User: The target is an archaeal DUF5659 domain-containing protein.

Target sequence: MRKIFMKNKKKQVAISDFYLAAFLRAKGFRLLKVEWDKNNPHRAFFVFEDKEGRESLIENFLFGKAKIEPKSFISAIKELKQLLHSNL

Starting antibody Fv, numbered sequentially along each chain: VH: EVKLVESGGGLVQPGGSLTLSCATSGFTISTYAVYWVRQTPEKRLEWVAYILFMLNAKYYSDAVKGRFTISRDNAKNTLFLQMSRLKSEDTAVYYCARTMKRRLDYWGQGTSVTVSS VL: DVVMTQTPLSLPVSLGDQASISCRSSQSLLYGGGNNFLHWYLQKPGQSPKLLIYKASNRHSGVPDRFSGSGSGTDFTLKISRVEAEDLGVYFCSQSLNPFSYTFGGGTKLEIK

Here is the predicted structure of the unmutated complex.
């Protein structure tokens, strides 16, 4: 029996919570773009290439179970701030 | 004083390779994103490559994707652009430029690359 | 990609004249809390580009007040109230709406009549 492989399409995940976005960035998620909410121009979405384990990482972050090296998280915060207007 | 100095340009045949360097001083490249931008003989400015500092995330324009590699050596405060499979349309003056607050606040003097037979 | 269109391509002036340069974008650049992600660069003869105006209307450090930027959304203007010899060169507008793909206008050459 021959399996037909479907073409892989890049999955993307858009994150509007800044510190969650910084956490995912520090966990090795590739940032693809920064988009602005058309209905709320003050809100940015950090759009990442989706990566295995995203759901578990988000769950751990939201429920206070996340672990991360502190300087890596600080560096991710600094990086994402430079991509916004607010750290100009 | 913030300063960027490009080097390594020259004349190269189509299909050839060349590596550009960007020596920096007055800031720490490990905490700033940097662009390579080129200026064509028609004087048009085109972004080429962009490097973030977290995990060395790298981005390329469609024109160079798969042929060029941006990198950095933080200990030497130096960025690199490795160019391979060069085409005549890659002929340009290549600048490195520091990104600050979503704009390019400091540019190097540029280094000239000519791709011709 | 966001397309940036500059007019005119060449702007001959006499010293002391007012000069006006137009830049239009294919998408609105007004985002991020009321910021226009539109910048102006000046490339003097034999030099690299240098930042002149950022976020549509803010002069970069050391830029004389005879330079002013205005506009919002898709239409932007750079004005020079009294052109001096040091102002000659090529002016570029640029967008930074997406930090990973800055694009530039085609340039406007400010030159002596």
């Amino acid at each position: 029996m021959r399996k037909i492989f479907m073409k892989n399409k890049k999955k993307q995940v858009a994150i509007s919570d800044f510190y969650l976005a910084a956490f995912l960035r520090a966990k090795g998620f590739r940032l693809l773009k920064v988009e602005w909410d058309k209905n709320n121009p003050h809100r940015a979405f950090f759009v990442f290439e989706d990566k295995e384990g995203r759901e578990s990482l988000i769950e751990n972050f939201l429920f206070g179970k996340a672990k991360i090296e502190p300087k890596s998280f600080i560096s991710a915060i600094k990086e994402l701030k430079q991509l916004l207007h607010s750290n100009l | 004083e913030v300063k960027l100095v490009e080097s390594g340009g020259g004349l190269v045949q189509p299909g050839g390779s060349l590596t550009l360097s960007c020596a920096t001083s007055g800031f720490t490249i490990s905490t700033y994103a940097v662009y390579w931008v080129r200026q064509t003989p028609e004087k048009r400015l085109e972004w080429v490559a962009y490097i973030l500092f977290m995990l060395n995330a790298k981005y390329y324009s469609d024109a160079v994707k798969g042929r060029f590699t941006i990198s950095r050596d933080n200990a030497k405060n130096t960025l690199f652009l490795q160019m391979s499979r060069l085409k005549s349309e890659d002929t340009a003056v290549y600048y490195c430029a520091r990104t600050m607050k979503r704009r390019l606040d400091y540019w190097g003097q540029g280094t000239s690359v000519t791709v011709s037979s | 990609d966001v397309v940036m269109t500059q007019t005119p391509l060449s702007l001959p002036v006499s010293l002391g004249d007012q000069a006006s340069i137009s830049c239009r974008s294919s998408q609105s650049l007004l985002y991020g809390g009321g910021n226009n992600f539109l910048h102006w660069y000046l490339q003097k003869p034999g030099q690299s580009p240098k930042l002149l105006i950022y976020k549509a209307s803010n002069r970069h450090s050391g830029v004389p007040d005879r330079f002013s930027g205005s506009g919002s959304g898709t239409d932007f203007t750079l004005k020079i109230s009294r052109v001096e010899a040091e102002d000659l060169g090529v002016y570029f507008c640029s967008q930074s709406l997406n930090p990973f793909s800055y694009t530039f206008g085609g340039g406007t050459k400010l030159e002596i009549k």

All structures and binding outcomes here are computed predictions, and none has been checked by experiment.

What does VH M54V with VL G33H do?

Advisor: The modelled interface deteriorates sharply. VH M54, in CDR-H2, lies against target S75, A76 and E79 and makes backbone hydrogen bonds to R25 and E79, while VL G33 only grazes target P41 and H42. The variant has no reliable placement, so either swap could be responsible, and the starting Fv remains the working design.

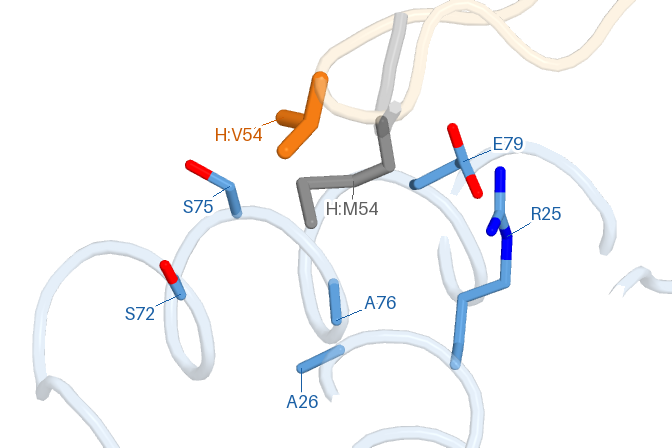
VH M54V laid onto the earlier pose near target R25, S75, A76 and E79, with the old side chain gray, the new one orange and target residues blue. In every panel, a dashed line is a polar contact in that particular model; the text goes by what most predictions agree on, which may be fewer bonds.

User: What about VH R102L alone?

Advisor: That brings a large deterioration in the modelled interface. R102, in CDR-H3, rests on target L83 and hydrogen-bonds to its backbone. With leucine there is no dependable pose. Leucine's side chain cannot donate a hydrogen bond, which suggests that this site needs arginine's polar tip or its reach.

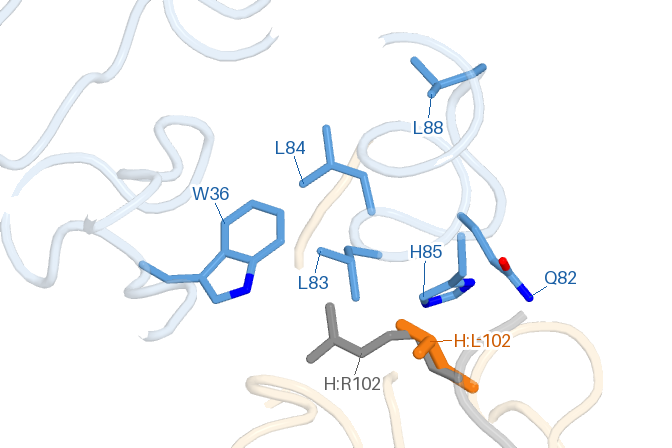
VH R102L beside target Q82, L83, H85 and L88.

User: And VH T31V/L55Y?

Advisor: The modelled interface deteriorates badly. T31, in CDR-H1, makes a backbone hydrogen bond to target Q82, and L55 touches target G28. Valine removes a hydroxyl and tyrosine adds bulk, but the variant cannot be placed with confidence, so their effects stay unresolved.

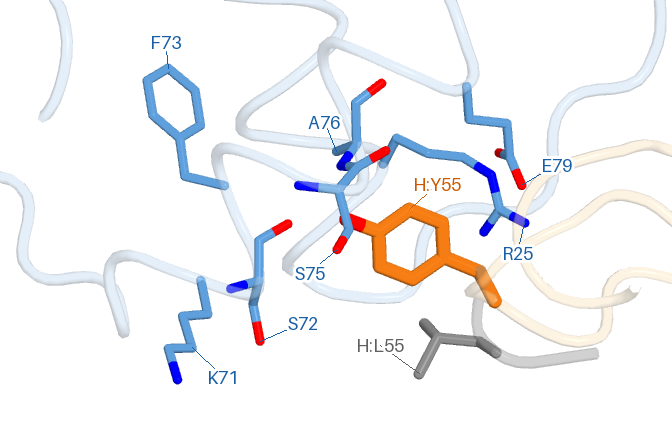
VH L55Y laid onto the earlier pose near target R25, S72, S75 and E79.

User: How does VH T31F with VL G32D fare?

Advisor: It deteriorates the modelled interface severely. Besides altering the VH residue at target Q82, it replaces a CDR-L1 glycine whose backbone hydrogen-bonds to target P41 and H85. No trustworthy pose emerges to show whether the new ring or the new charge is the problem.

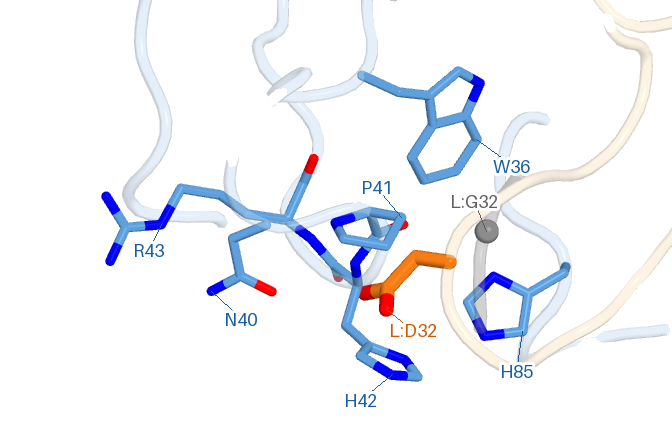
VL G32D laid onto the earlier pose near target P41, H42 and H85.

User: What happens with VH M54G and VL G32S?

Advisor: The modelled interface improves, and this becomes the working design. VL S32 trades glycine's backbone bonds for a hydrogen bond to target H42. VH G54 gives up methionine's contacts and only brushes target S75 and E79.

The pose shifts too. VH L52 adds packing on target Q82 and L83, VH F53 moves its backbone bond from E79 to Q82, and VH T31 loses its bond to Q82. VH L55 now lies against target R25, S75 and A76. Glycine may let CDR-H2 settle differently, though neither swap is tested alone.

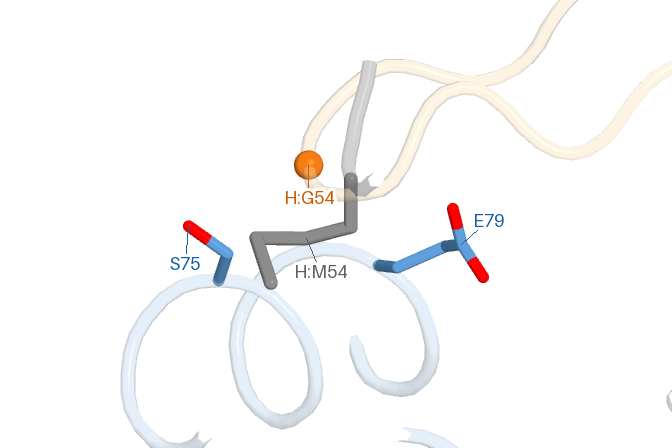
VH M54G near target S75 and E79, with the old binder laid onto the new pose.

User: From there, what does VH L52H do?

Advisor: The modelled interface deteriorates greatly. L52 sits against target E79, Q82 and L83, and histidine leaves no convincing pose. A rigid, polar ring is probably a poor substitute for leucine against L83 and the carbon stretches of the other two side chains.

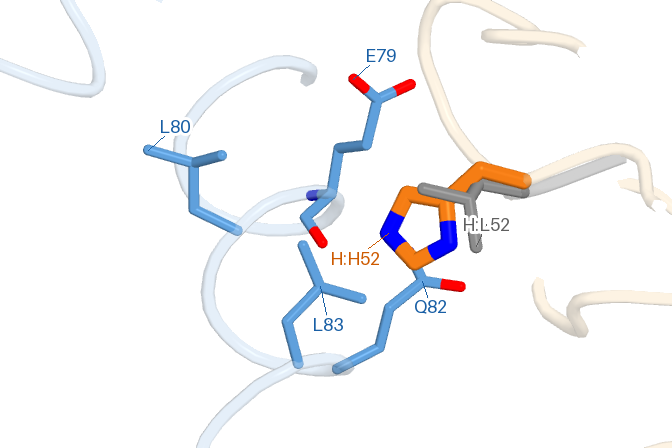
VH L52H laid onto the earlier pose near target E79, Q82 and L83.

User: What about two glutamines, VH F53Q/L55Q?

Advisor: The deterioration in the modelled interface is large. F53 covers target K78 and Q82, and L55 covers R25, S75 and A76, but both glutamines merely skim the surface. The pose moves, and although VH A57 and Y59 find new contacts, the backbone bonds from VH N56 and A57 to target E79 and from VH K58 to target R30 disappear. Hydrophobic packing may be what holds this loop in place.

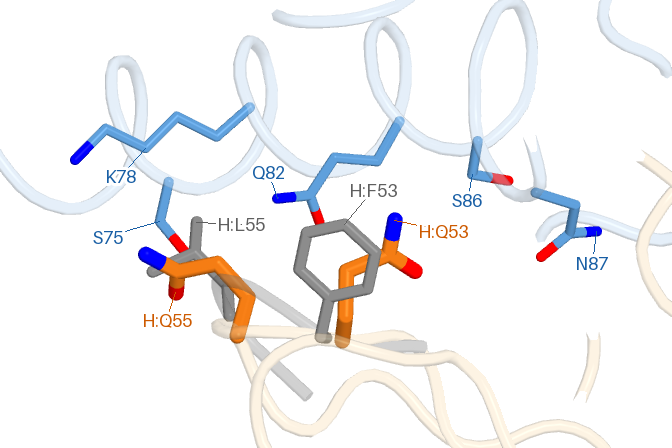
VH F53Q/L55Q near target S75, K78, Q82, S86 and N87, with the old binder laid onto the new pose.

User: And VH G54L with VL F37Y?

Advisor: Here the modelled interface deteriorates heavily, with no reliable pose. Leucine adds bulk where VH G54 passes target S75 and E79, and tyrosine adds a hydroxyl to the VL ring that contacts target H85. Crowding is conceivable at either site.

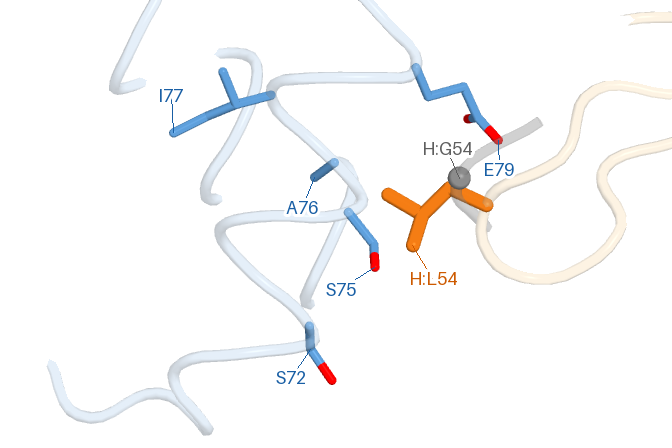
VH G54L laid onto the earlier pose near target S75, A76 and E79.

User: How about VL F37E/F100L?

Advisor: The modelled interface deteriorates drastically. F37 meets target H85, while F100, in CDR-L3, spans target L31, L32, K33 and L83. Two aromatic rings go and a charge arrives, but without a credible pose their shares of the loss are unknown.

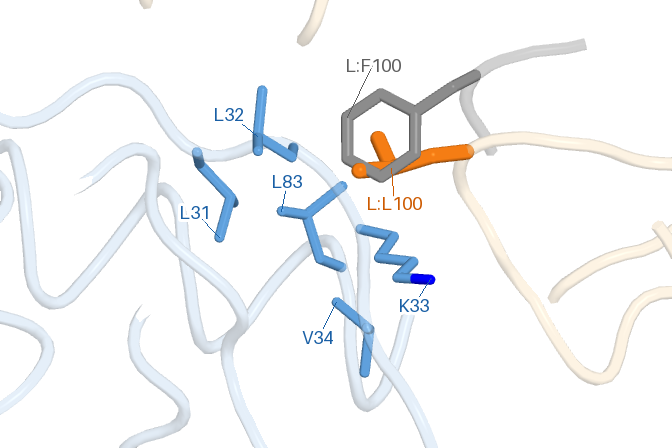
VL F100L beside target L31, L32, K33, V34 and L83.

User: What does VH A57S change?

Advisor: It improves the modelled interface and joins the working design. Alanine offers only a backbone hydrogen bond to target E79. Serine keeps that and adds side-chain bonds to R25 and E79, plausibly because a small hydroxyl can both accept from arginine and donate to glutamate. Elsewhere, VH R102 and VL F37 gain packing on target L88, and VL K55 bonds to its backbone.

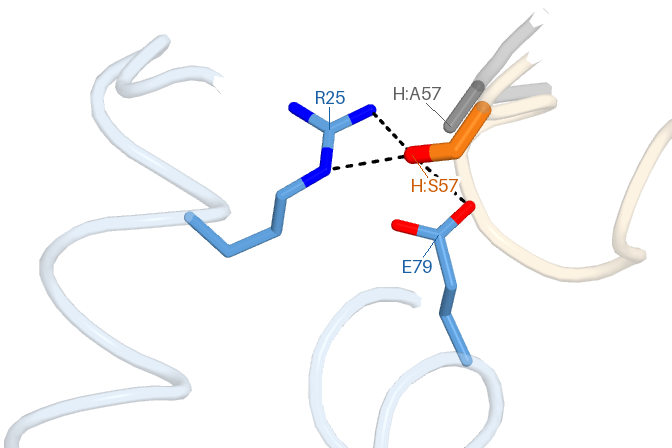
VH A57S with target R25 and E79.

User: What comes of VL F37I/L97Y?

Advisor: The modelled interface improves, so both swaps enter the working design. I37 keeps the contact with target L88 but leaves H85. In CDR-L3, Y97 retains leucine's packing and backbone bond at target H85 and also reaches W36, whose aromatic ring is a natural partner for tyrosine. VL F100 gains contact with target L32. The gain can only be credited to the pair.

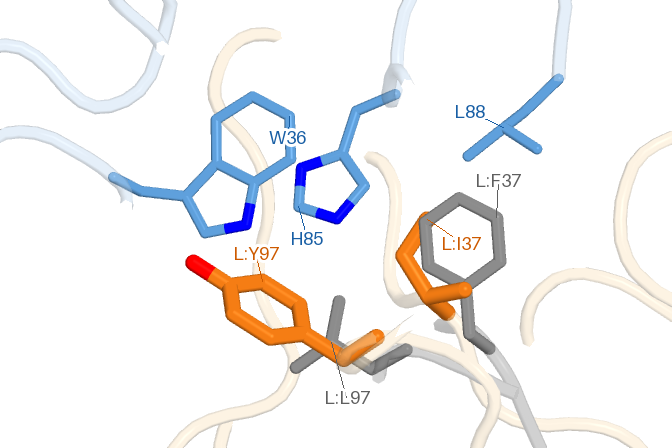
VL F37I/L97Y with target W36, H85 and L88.

User: What if VH L55V is combined with VL Y97L?

Advisor: The modelled interface deteriorates steeply. VH V55 lies on target K78 and E79, abandoning leucine's site at R25, S75 and A76 and its backbone bond to E79. VL L97 hardly reaches target W36 and no longer holds H85, which also loses a hydrogen bond from VH R102. With both sites disturbed, the reversion alone cannot be blamed.

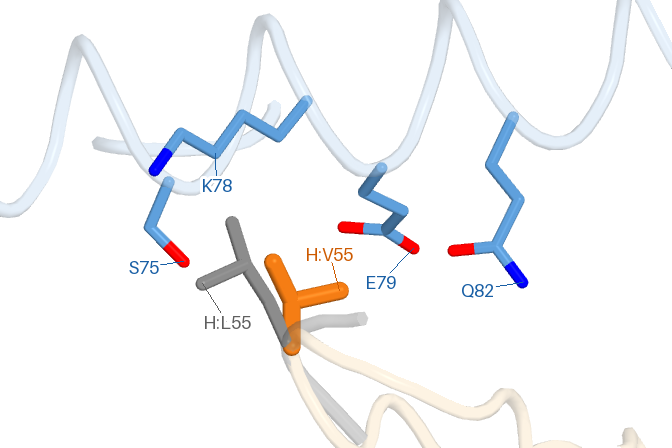
VH L55V near target S75, K78, E79 and Q82, with the old binder laid onto the new pose.

User: And VH L52R/L55N?

Advisor: A major deterioration of the modelled interface follows. The two leucines flank target E79, one toward L83 and the other toward A76, and no dependable pose survives their replacement. Charged or polar groups likely cannot supply the same nonpolar packing.

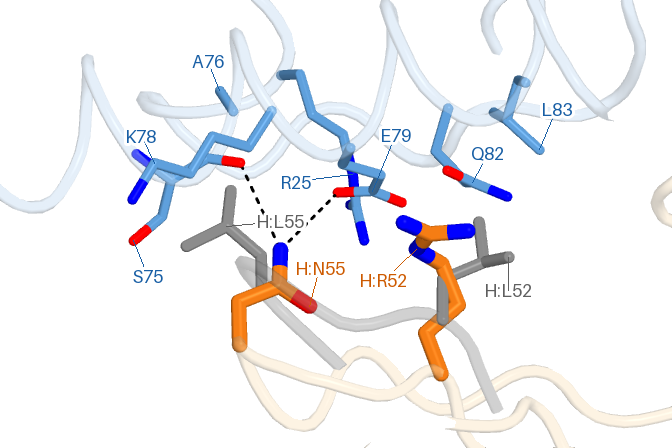
VH L52R/L55N among target R25, A76, E79, Q82 and L83.

User: How does VH L55F with VL Y31D turn out?

Advisor: The modelled interface deteriorates by a wide margin. VH F55 keeps leucine's contacts and adds packing on target A26, S72 and E79. However, VL Y31 lies against target P41, H42 and H85 and hydrogen-bonds to H42, whereas D31 makes no lasting contact. VH R102 and VL I37 also lose their packing on target L88. Removing the tyrosine looks the likelier cause, though it is not isolated.

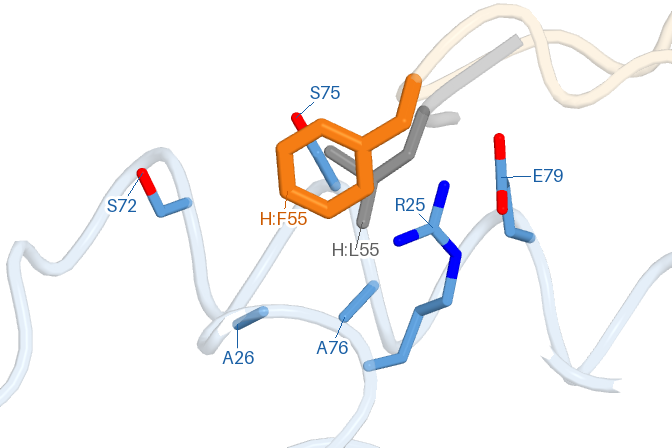
VH L55F among target R25, A26, S72, S75, A76 and E79.

User: What about VL F100V on its own?

Advisor: The modelled interface deteriorates, though less than in the earlier setbacks. Phenylalanine bridges target L31 through V34 and L83, while valine just grazes L83. A new backbone bond from VH L55 to target R25 does not compensate. Valine appears too short to span this patch.

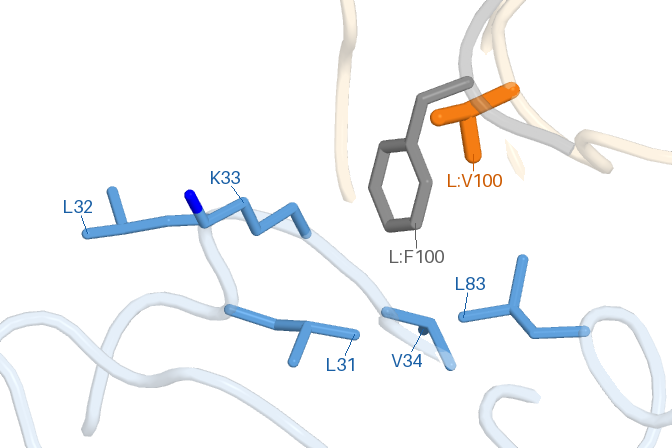
VL F100V beside target L31, L32, K33, V34 and L83.

User: And VH L52T with VL F100W?

Advisor: This pair makes the modelled interface deteriorate strongly. VH T52 hydrogen-bonds to target E79 but loses packing on Q82 and L83. VL W100 keeps target L31, L32 and K33 while losing V34 and L83. VL S32 picks up target W36, yet the backbone bonds from VH F53 to target Q82 and from VH N56 and S57 to E79 vanish. Uncovering L83 from both sides may be part of the cost.

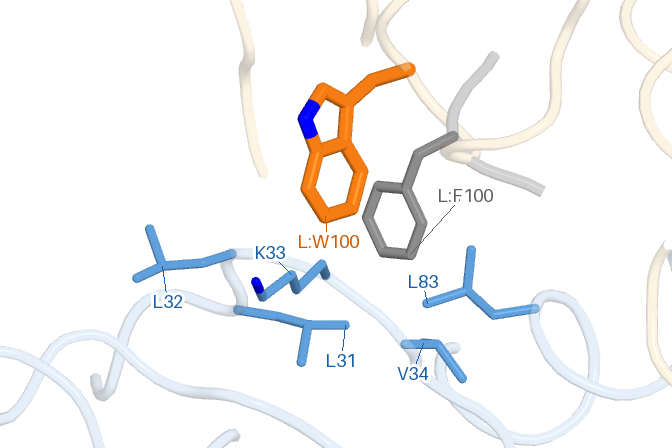
VL F100W beside target L31, L32, K33, V34 and L83.

User: What do VH F53L and VL I37V do?

Advisor: The modelled interface deteriorates markedly. VH L53 keeps both the packing and the backbone bond at target Q82 but misses K78, and VL V37 still meets target L88. Backbone bonds from VH N56 to target E79 and from VL Y97 to target H85 are lost. These modest changes do not fully explain so large a drop.

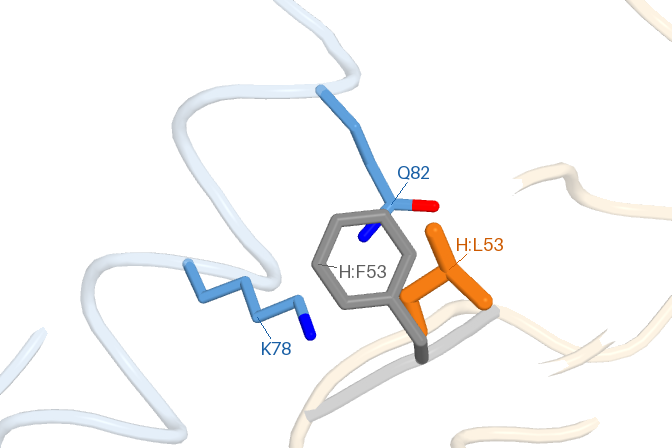
VH F53L with target K78 and Q82.

User: How about VH L52N/L55K?

Advisor: The result is a far-reaching deterioration of the modelled interface. N52 hydrogen-bonds to target Q82 and K55 makes a backbone bond to R25, but the packing of both leucines is gone. VH F53 and VL S32 gain some contact, while the bonds from VH F53 to target Q82, N56 to E79 and S57 to R25 break. New polar contacts seem a poor exchange for the leucines' fit.

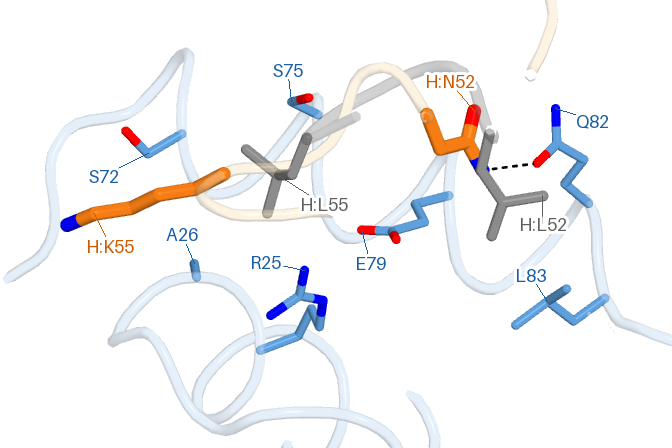
VH L52N/L55K among target R25, S75, E79, Q82 and L83.

User: Which design is best overall, and what does this target want?

Advisor: The best carries VH M54G/A57S and VL G32S/F37I/L97Y. Its modelled interface is confidently placed and greatly improved over the start.

Final sequence: VH: EVKLVESGGGLVQPGGSLTLSCATSGFTISTYAVYWVRQTPEKRLEWVAYILFGLNSKYYSDAVKGRFTISRDNAKNTLFLQMSRLKSEDTAVYYCARTMKRRLDYWGQGTSVTVSS VL: DVVMTQTPLSLPVSLGDQASISCRSSQSLLYSGGNNILHWYLQKPGQSPKLLIYKASNRHSGVPDRFSGSGSGTDFTLKISRVEAEDLGVYFCSQSYNPFSYTFGGGTKLEIK

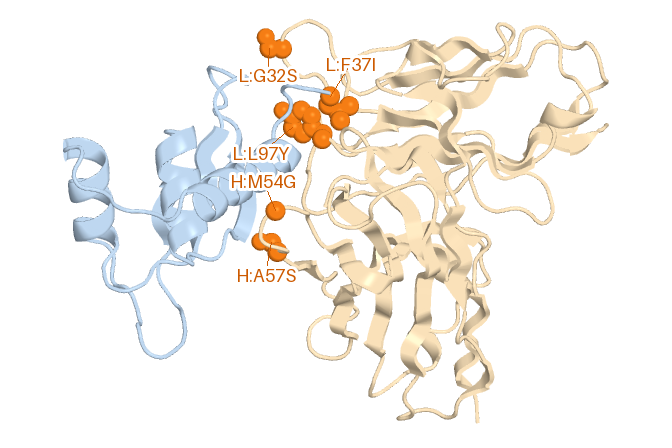
The whole final complex, with the target pale blue, the binder pale orange and side chains that differ from the start as orange spheres.

The predictions favor a CDR-H2 that combines hydrophobic packing with hydrogen bonds around target E79. VH L52 covers E79, Q82 and L83, F53 covers K78 and Q82, and L55 covers R25, S75 and A76. The backbone of VH residues 55 to 57 bonds to E79, and a small hydroxyl at 57 links it with R25.

Around target H85 and L88, they favor arginine at VH 102, which hydrogen-bonds to H85 and the L83 backbone. In VL, they favor phenylalanine at 100 to span target L31 through V34 and L83, and tyrosines at 31 and 97 to reach H42, H85 and W36. Serine at VL 32 bonds to target H42, and isoleucine at VL 37 meets L88.

The clearest things to avoid, from single swaps, are histidine at VH 52, leucine at VH 102 and a short side chain such as valine at VL 100. Polar replacements at VH 53 and 55 and aspartate at VL 31 also look unfavorable. That evidence comes only from paired swaps, as does the support for VH G54 and VL S32, I37 and Y97, so those preferences are less certain.